Researcher: The target is a bacterial 6-carboxy-5,6,7,8-tetrahydropterin synthase. The site is a strand with neighboring helices and a loop.

Target sequence: MLTCIKEYKDIPFAHRQYRHEGHCAFIHGHNWNIKITFKAATLDQSGFVMDFGKLKPIRNWIDHHLDHACLLSSNDPLLDTLLAFNQQHHVFKLLVLEDVSCEGLAQHLWQVFSSILQQETGGRVAIHSIEVFENKSNAVVFTPQGVQG

Starting minibinder, 83 residues: GEYLVKSKKALKLARDLVKEQGVIVDKELLDESEELYIKFYKKDGKNMARVRDKHGTVVGLINIDELNEKARKLLEELMKEIQ

Computed backbone of the complex, before any changes:
């Protein structure tokens, strides 16, 4: 089993963790990093685990959905008010998920990026882990298969 | 639970319902997704429906308690189609 890594750095977006009483309950942003560890049992015809030239759809998804976005939870009590404001004034680039914590985002990114990899590699390449860094000190690592197989 | 919306008829009904009396959260994903998922849940004492794409992105929200007659019919037809 071979692995390789791609990191996307300094992606600016905001979120609101509405259940938190401190600073996280405000809409606030970070310059996020996202690190994908790819795995494959076989190499492609060029000898690569993952051809980085085929990763443009992942970059495009990040640019379209995360870059300068505001992530809100569908369970947030203020969501309806913020959506109504944005329908009138278009001040947010919104991504609405059930869970917009680092943990929730990491799992969401795994779902999206795995779907892209299925399309780009026919299932030969899988994701070993997604790491979401909100800053240099704080990150969540999502490993979709935590068992020794 | 969560219901899969995948047939052409079900997708049209779900889209029409969100457009009739829901909140469109992501119009592009609502209109272009080949499958959607609808979940019924309670928020602040109100019965809600959430429509998401296959990856978990919310594309629409519906307040079930306040549906007009047309939206209620759309929901009834949708539930027949996906159950």
């Amino acid at each position: 089993m071979l692995t390789c890594i791609k990191e996307y750095k300094d992606i600016p977006f905001a979120h609101r963790q509405y259940r938190h009483e401190g600073h996280c309950a405000f809409i606030h942003g970070h310059n996020w990093n996202i690190k994908i560890t790819f795995k494959a049992a076989t190499l492609d015809q060029s000898g690569f685990v993952m051809d980085f030239g085929k990763l443009k759809p992942i970059r495009n998804w990040i640019d379209h959905h995360l870059d300068h976005a505001c992530l809100l939870s569908s369970n947030d009590p203020l969501l309806d008010t913020l959506l109504a404001f944005n329908q009138q004034h278009h001040v947010f680039k919104l991504l609405v998920l059930e869970d917009v914590s680092c943990e929730g985002l990491a799992q969401h990114l795994w779902q999206v990026f795995s779907s892209i990899l299925q399309q780009e590699t026919g299932g030969r390449v899988a994701i070993h882990s997604i790491e979401v860094f909100e800053n240099k000190s704080n990150a969540v690592v999502f490993t979709p298969q935590g068992v020794q197989g | 639970g969560e219901y899969l919306v995948k047939s052409k008829k079900a997708l049209k009904l779900a889209r029409d319902l969100v457009k009739e009396q829901g909140v469109i959260v992501d119009k592009e994903l609502l209109d272009e997704s080949e499958e959607l998922y609808i979940k019924f849940y309670k928020k602040d004492g109100k019965n809600m429906a959430r429509v998401r794409d296959k990856h978990g992105t919310v594309v629409g929200l519906i307040n079930i308690d306040e549906l007009n007659e047309k939206a209620r019919k759309l929901l009834e037809e949708l539930m027949k189609e996906i159950q």

How do they meet?

Modeller: The structures and binding changes here are all computed predictions, not lab measurements. Binder V58 forms a backbone-to-backbone hydrogen bond with V96 on the target strand. Binder V23 and V25 rest against target L83, binder E28 hydrogen-bonds to target H64, and the binder loop carrying H55 meets the target helix bearing H108.

Researcher: What does the replacement H55F do in that loop?

Modeller: Predicted affinity is much higher, and this becomes the parent sequence. Phenylalanine keeps the backbone hydrogen bond to target H108 and the packing against Q111 and V112. It loses a hydrogen bond to Q111's backbone but reaches S115. A larger, nonpolar ring probably suits this helical surface, though contacts also shift elsewhere.

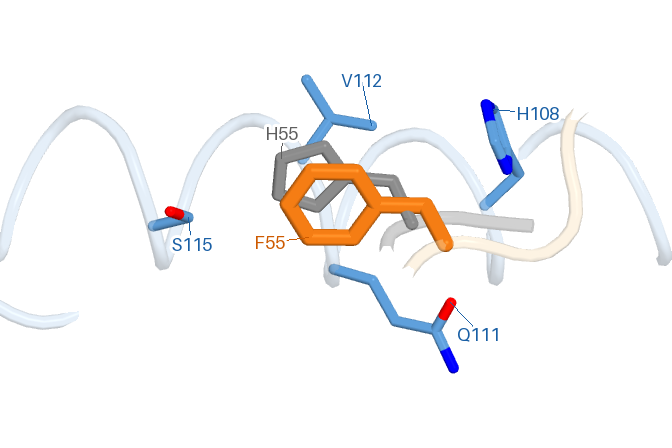
H55F, with the old side chain gray, the new one orange, and target H108, Q111, V112 and S115 blue. Here and below, any dashes link polar atoms that lie close in one sampled model; the text counts only contacts that most of the models share.

Researcher: And L61M, in the binder's fourth strand?

Modeller: Predicted affinity is about the same, so the parent sequence stays. Both hydrophobic side chains touch target L83, and methionine's flexibility brings no new partner.

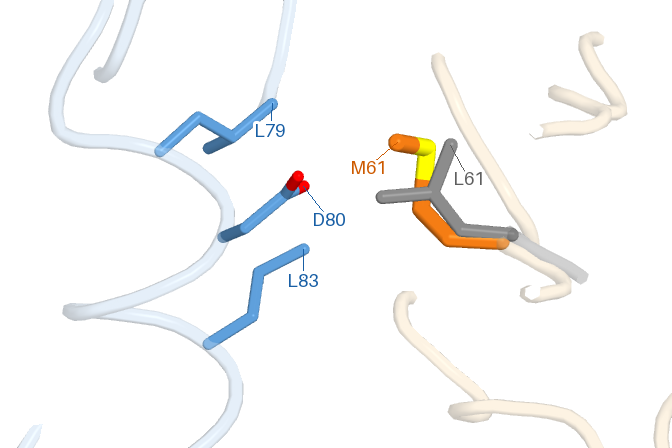
L61M beside target L79, D80 and L83.

Researcher: What about T57M, in the loop with F55?

Modeller: It is computed to be neutral and is not kept. Threonine touches target L97, while methionine also reaches W61, H65, L95 and H108. Wider contact need not improve a prediction.

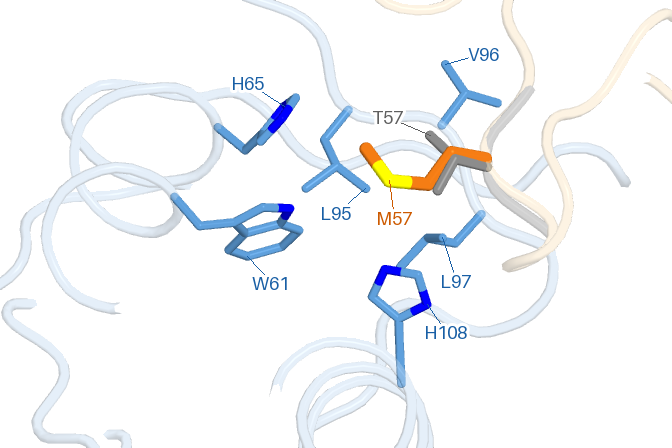
T57M among target W61, H65, L95, L97 and H108.

Researcher: How does F55L fare?

Modeller: This is expected to be a much weaker binder, so F55 stays. Leucine holds on to target H108, Q111 and V112 but misses S115, suggesting that hydrophobicity without the ring's reach is insufficient.

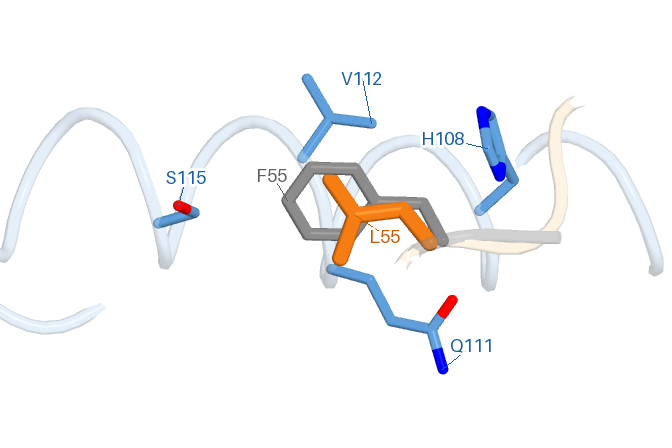
F55L against target H108, Q111, V112 and S115.

Researcher: And F55S?

Modeller: Predicted affinity is far lower, and serine is dropped. The binder can no longer be placed reliably. A small polar side chain presumably cannot cover the surface that the ring does.

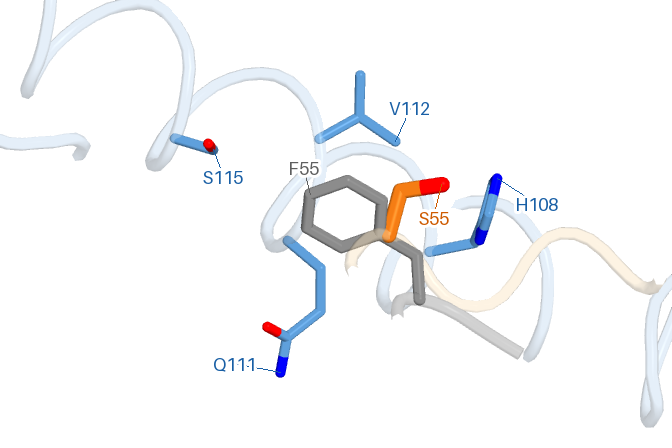
F55S with target H108, Q111, V112 and S115.

Researcher: The next step is V58I, further along that loop. What happens?

Modeller: Predicted affinity is essentially unchanged, and valine stays. Isoleucine keeps the packing and hydrogen bond with target V96 and adds contact with S74. That bond joins two backbones, which may explain why either branched side chain serves.

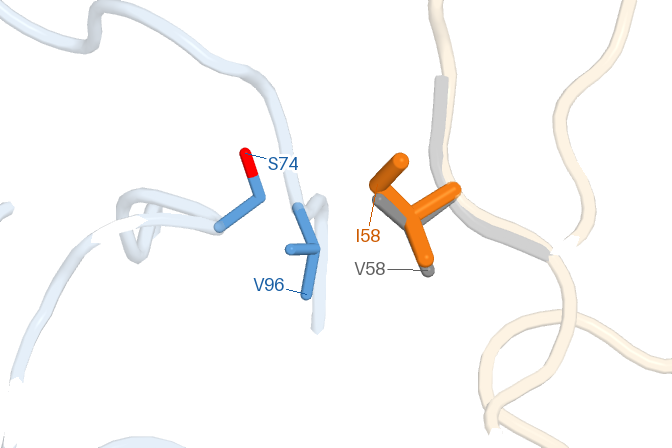
V58I near target S74 and V96.

Researcher: What does G56L do in the same loop?

Modeller: It is computed to be highly unfavorable and is discarded. Glycine only grazes target V96 and L97, and with leucine no dependable binding arrangement emerges. The loop may need glycine's backbone freedom, or lack room for a side chain.

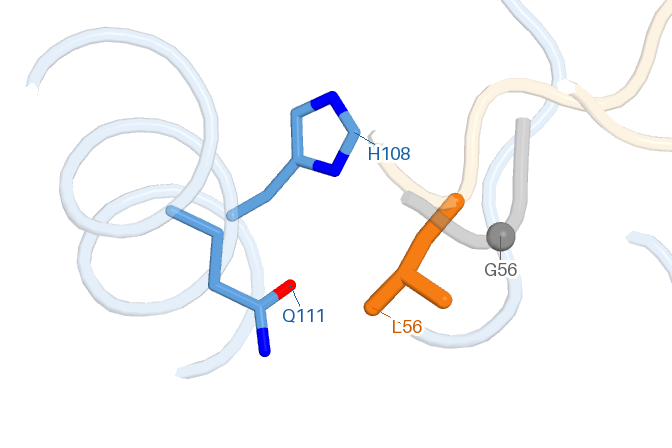
G56L near target H108 and Q111.

Researcher: And V25L, in the loop before the binder's second helix?

Modeller: Predicted affinity is lower, so the parent sequence stands. Both residues touch target L83 and V96. Elsewhere some contacts form, but binder E28 loses target H64 and binder T57 loses target L97. Leucine's different branching may shift how the binder sits.

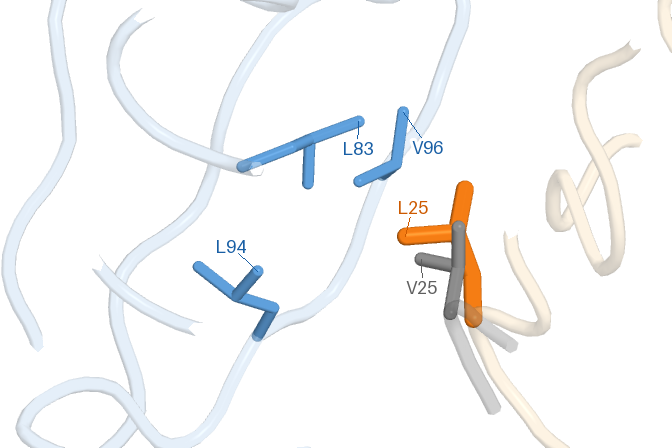
V25L beside target L83, L94 and V96.

Researcher: What does T57I do?

Modeller: Predicted affinity holds level, and threonine stays. Isoleucine keeps target L97 and adds L95 and H108, but as with methionine, the extra packing brings no computed benefit.

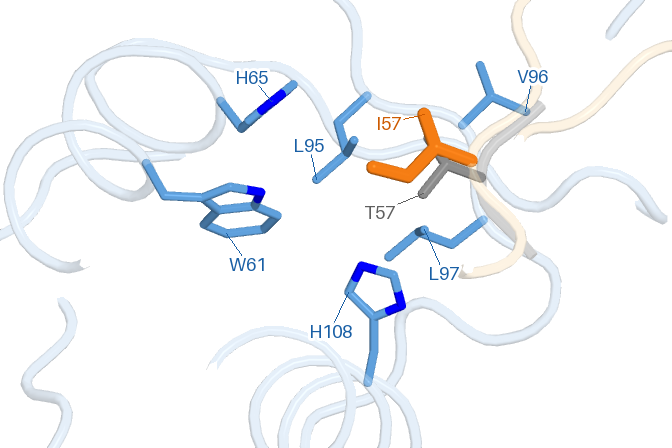
T57I among target W61, H65, L95, L97 and H108.

Researcher: What about L29F in the second helix together with K43R in the second strand?

Modeller: The pair is expected to give a much weaker binder and is not kept. Either residue at 29 touches target H65. Arginine retains lysine's salt bridge to target D80, contacts L79 and hydrogen-bonds to S74's backbone, but packing against target H64, Q87 and L97 is lost elsewhere. Added bulk may disturb the fit, though neither replacement can be singled out.

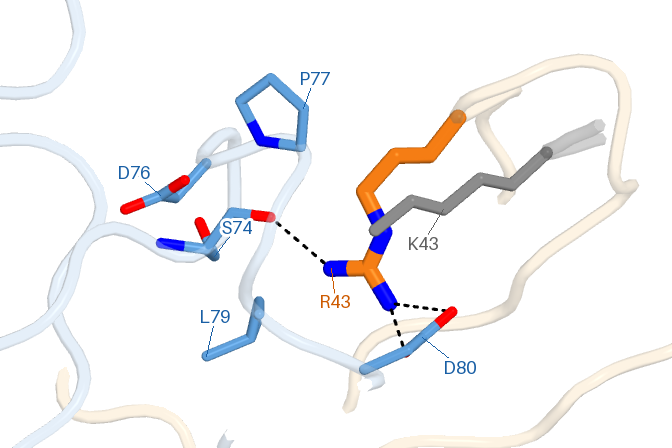
K43R with target S74, D76, P77, L79 and D80.

Researcher: How about the loop neighbors K54N and F55L together?

Modeller: Predicted affinity is much lower, and both are dropped. Lysine skims target S115, whereas asparagine has no consistent partner. Leucine keeps target H108 and V112 but loses Q111 and S115. F55L alone already carries a large penalty, so K54N's part is unclear.

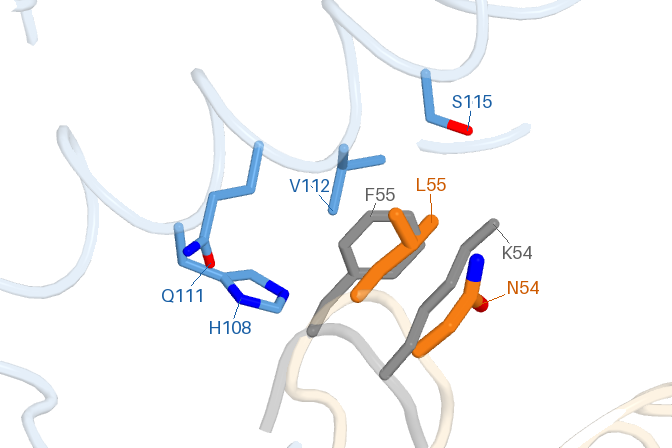
K54N and F55L near target H108, Q111, V112 and S115.

Researcher: This step pairs V25I with M48R, in the binder's third strand. What results?

Modeller: Predicted affinity is higher, and both enter the parent sequence. Isoleucine keeps valine's contacts with target L83 and V96 and, unlike leucine, shares its branching next to the backbone. Methionine only brushes target D80, whereas positively charged arginine forms a salt bridge with it. Binder L61 loses target L83. The new charge pair is a plausible cause, but neither replacement is tested alone.

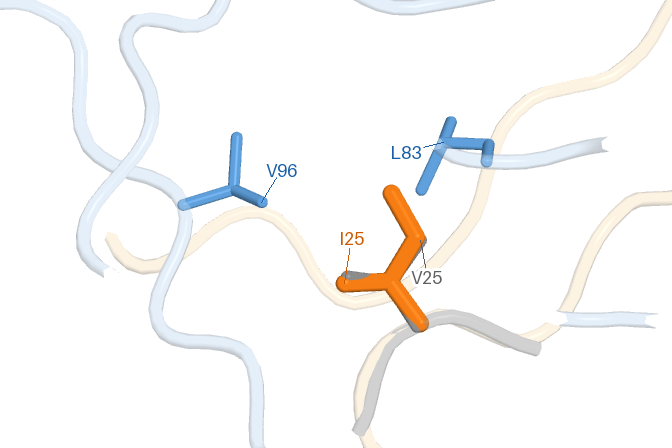
V25I beside target L83 and V96.

Researcher: How does T57I fare on this parent sequence?

Modeller: It is again computed to be neutral and is left out. Isoleucine once more adds target L95 and H108 to the contact with L97, suggesting that this extra packing matters little in either background.

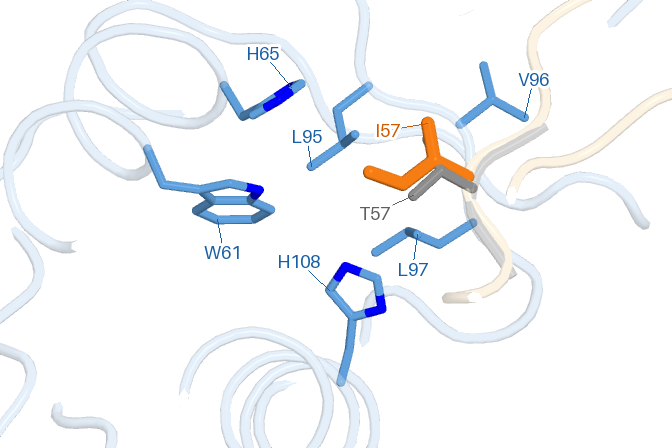
T57I with target W61, H65, L95, L97 and H108.

Researcher: And T57Y?

Modeller: A much weaker binder is expected, so threonine remains. Threonine rests on target L97, while tyrosine leaves the binder's placement uncertain. A space that accepts methionine and isoleucine may be too tight for a rigid ring.

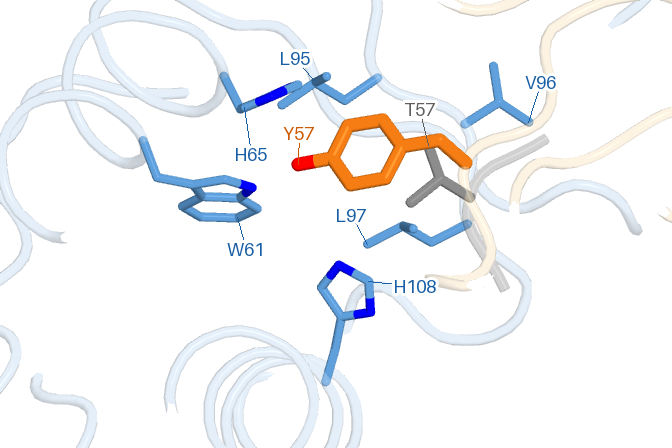
T57Y near target W61, H65, L95, L97 and H108.

Researcher: What about R50M, in the third strand?

Modeller: It is computed to be favorable and joins the parent sequence. Both side chains lie against target S74, so the contacts do not explain the gain. An uncharged side chain may be easier to bury there than an arginine with no salt bridge to the target.

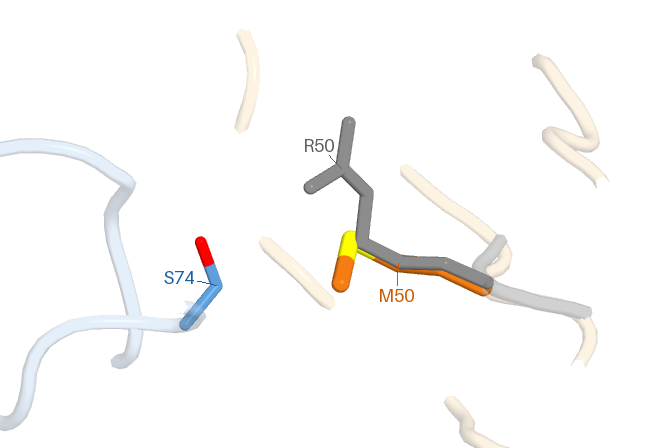
R50M beside target S74.

Researcher: What does F55Q do?

Modeller: Predicted affinity is far lower, and F55 is retained. Glutamine keeps target H108, Q111 and V112 but not S115, and binder T57 loses target L97. A polar amide seems a poor substitute for the broad nonpolar ring.

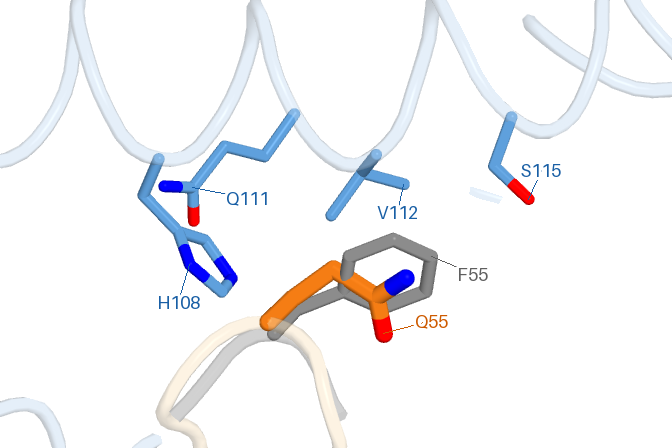
F55Q against target H108, Q111, V112 and S115.

Researcher: And F55M?

Modeller: It is computed to be strongly unfavorable and is discarded. Methionine likewise keeps target H108, Q111 and V112 while missing S115. Binder K43 loses its salt bridge to target D80, and binder T57 loses target L97. As with leucine, shape appears to matter beyond hydrophobicity.

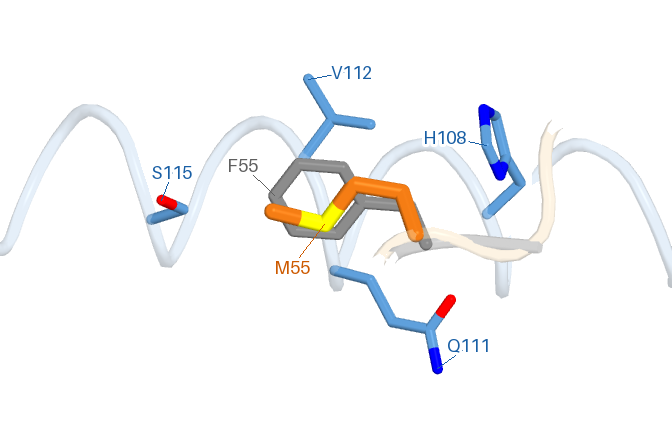
F55M with target H108, Q111, V112 and S115.

Researcher: Which design is best overall?

Modeller: The one carrying V25I, M48R, R50M and H55F. Its predicted affinity is much higher than the starting design's, and its interface is modelled with confidence.

Final sequence: GEYLVKSKKALKLARDLVKEQGVIIDKELLDESEELYIKFYKKDGKNRAMVRDKFGTVVGLINIDELNEKARKLLEELMKEIQ

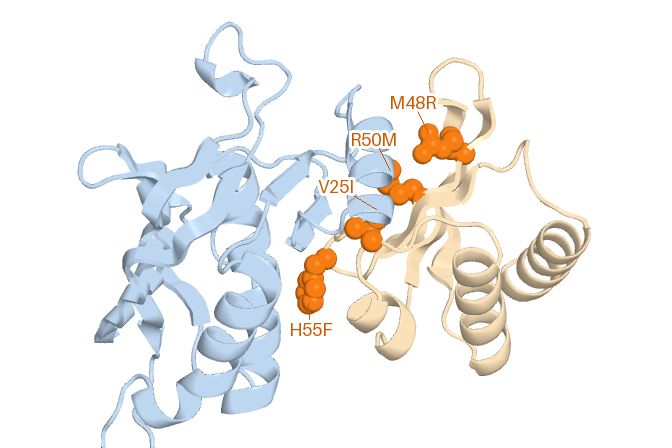
The final complex, with the target pale blue, the binder pale orange, and side chains that differ from the start as orange spheres.

Researcher: What does this target want from a binder?

Modeller: Above all, the predictions favor phenylalanine at binder position 55, covering target Q111, V112 and S115, with glycine next to it at 56. Valine or isoleucine at 58 maintains the backbone bond to target V96, and 57 accepts threonine, methionine or isoleucine against target L97. They also favor binder I25 on target L83 and V96 together with binder R48, which joins K43 in pairing with target D80, and methionine at 50 against target S74. Binder V23, E28 and L29 complete the interface.

The predictions argue against leucine, methionine, glutamine or serine at 55, leucine at 25 or 56, tyrosine at 57, and L29F combined with K43R.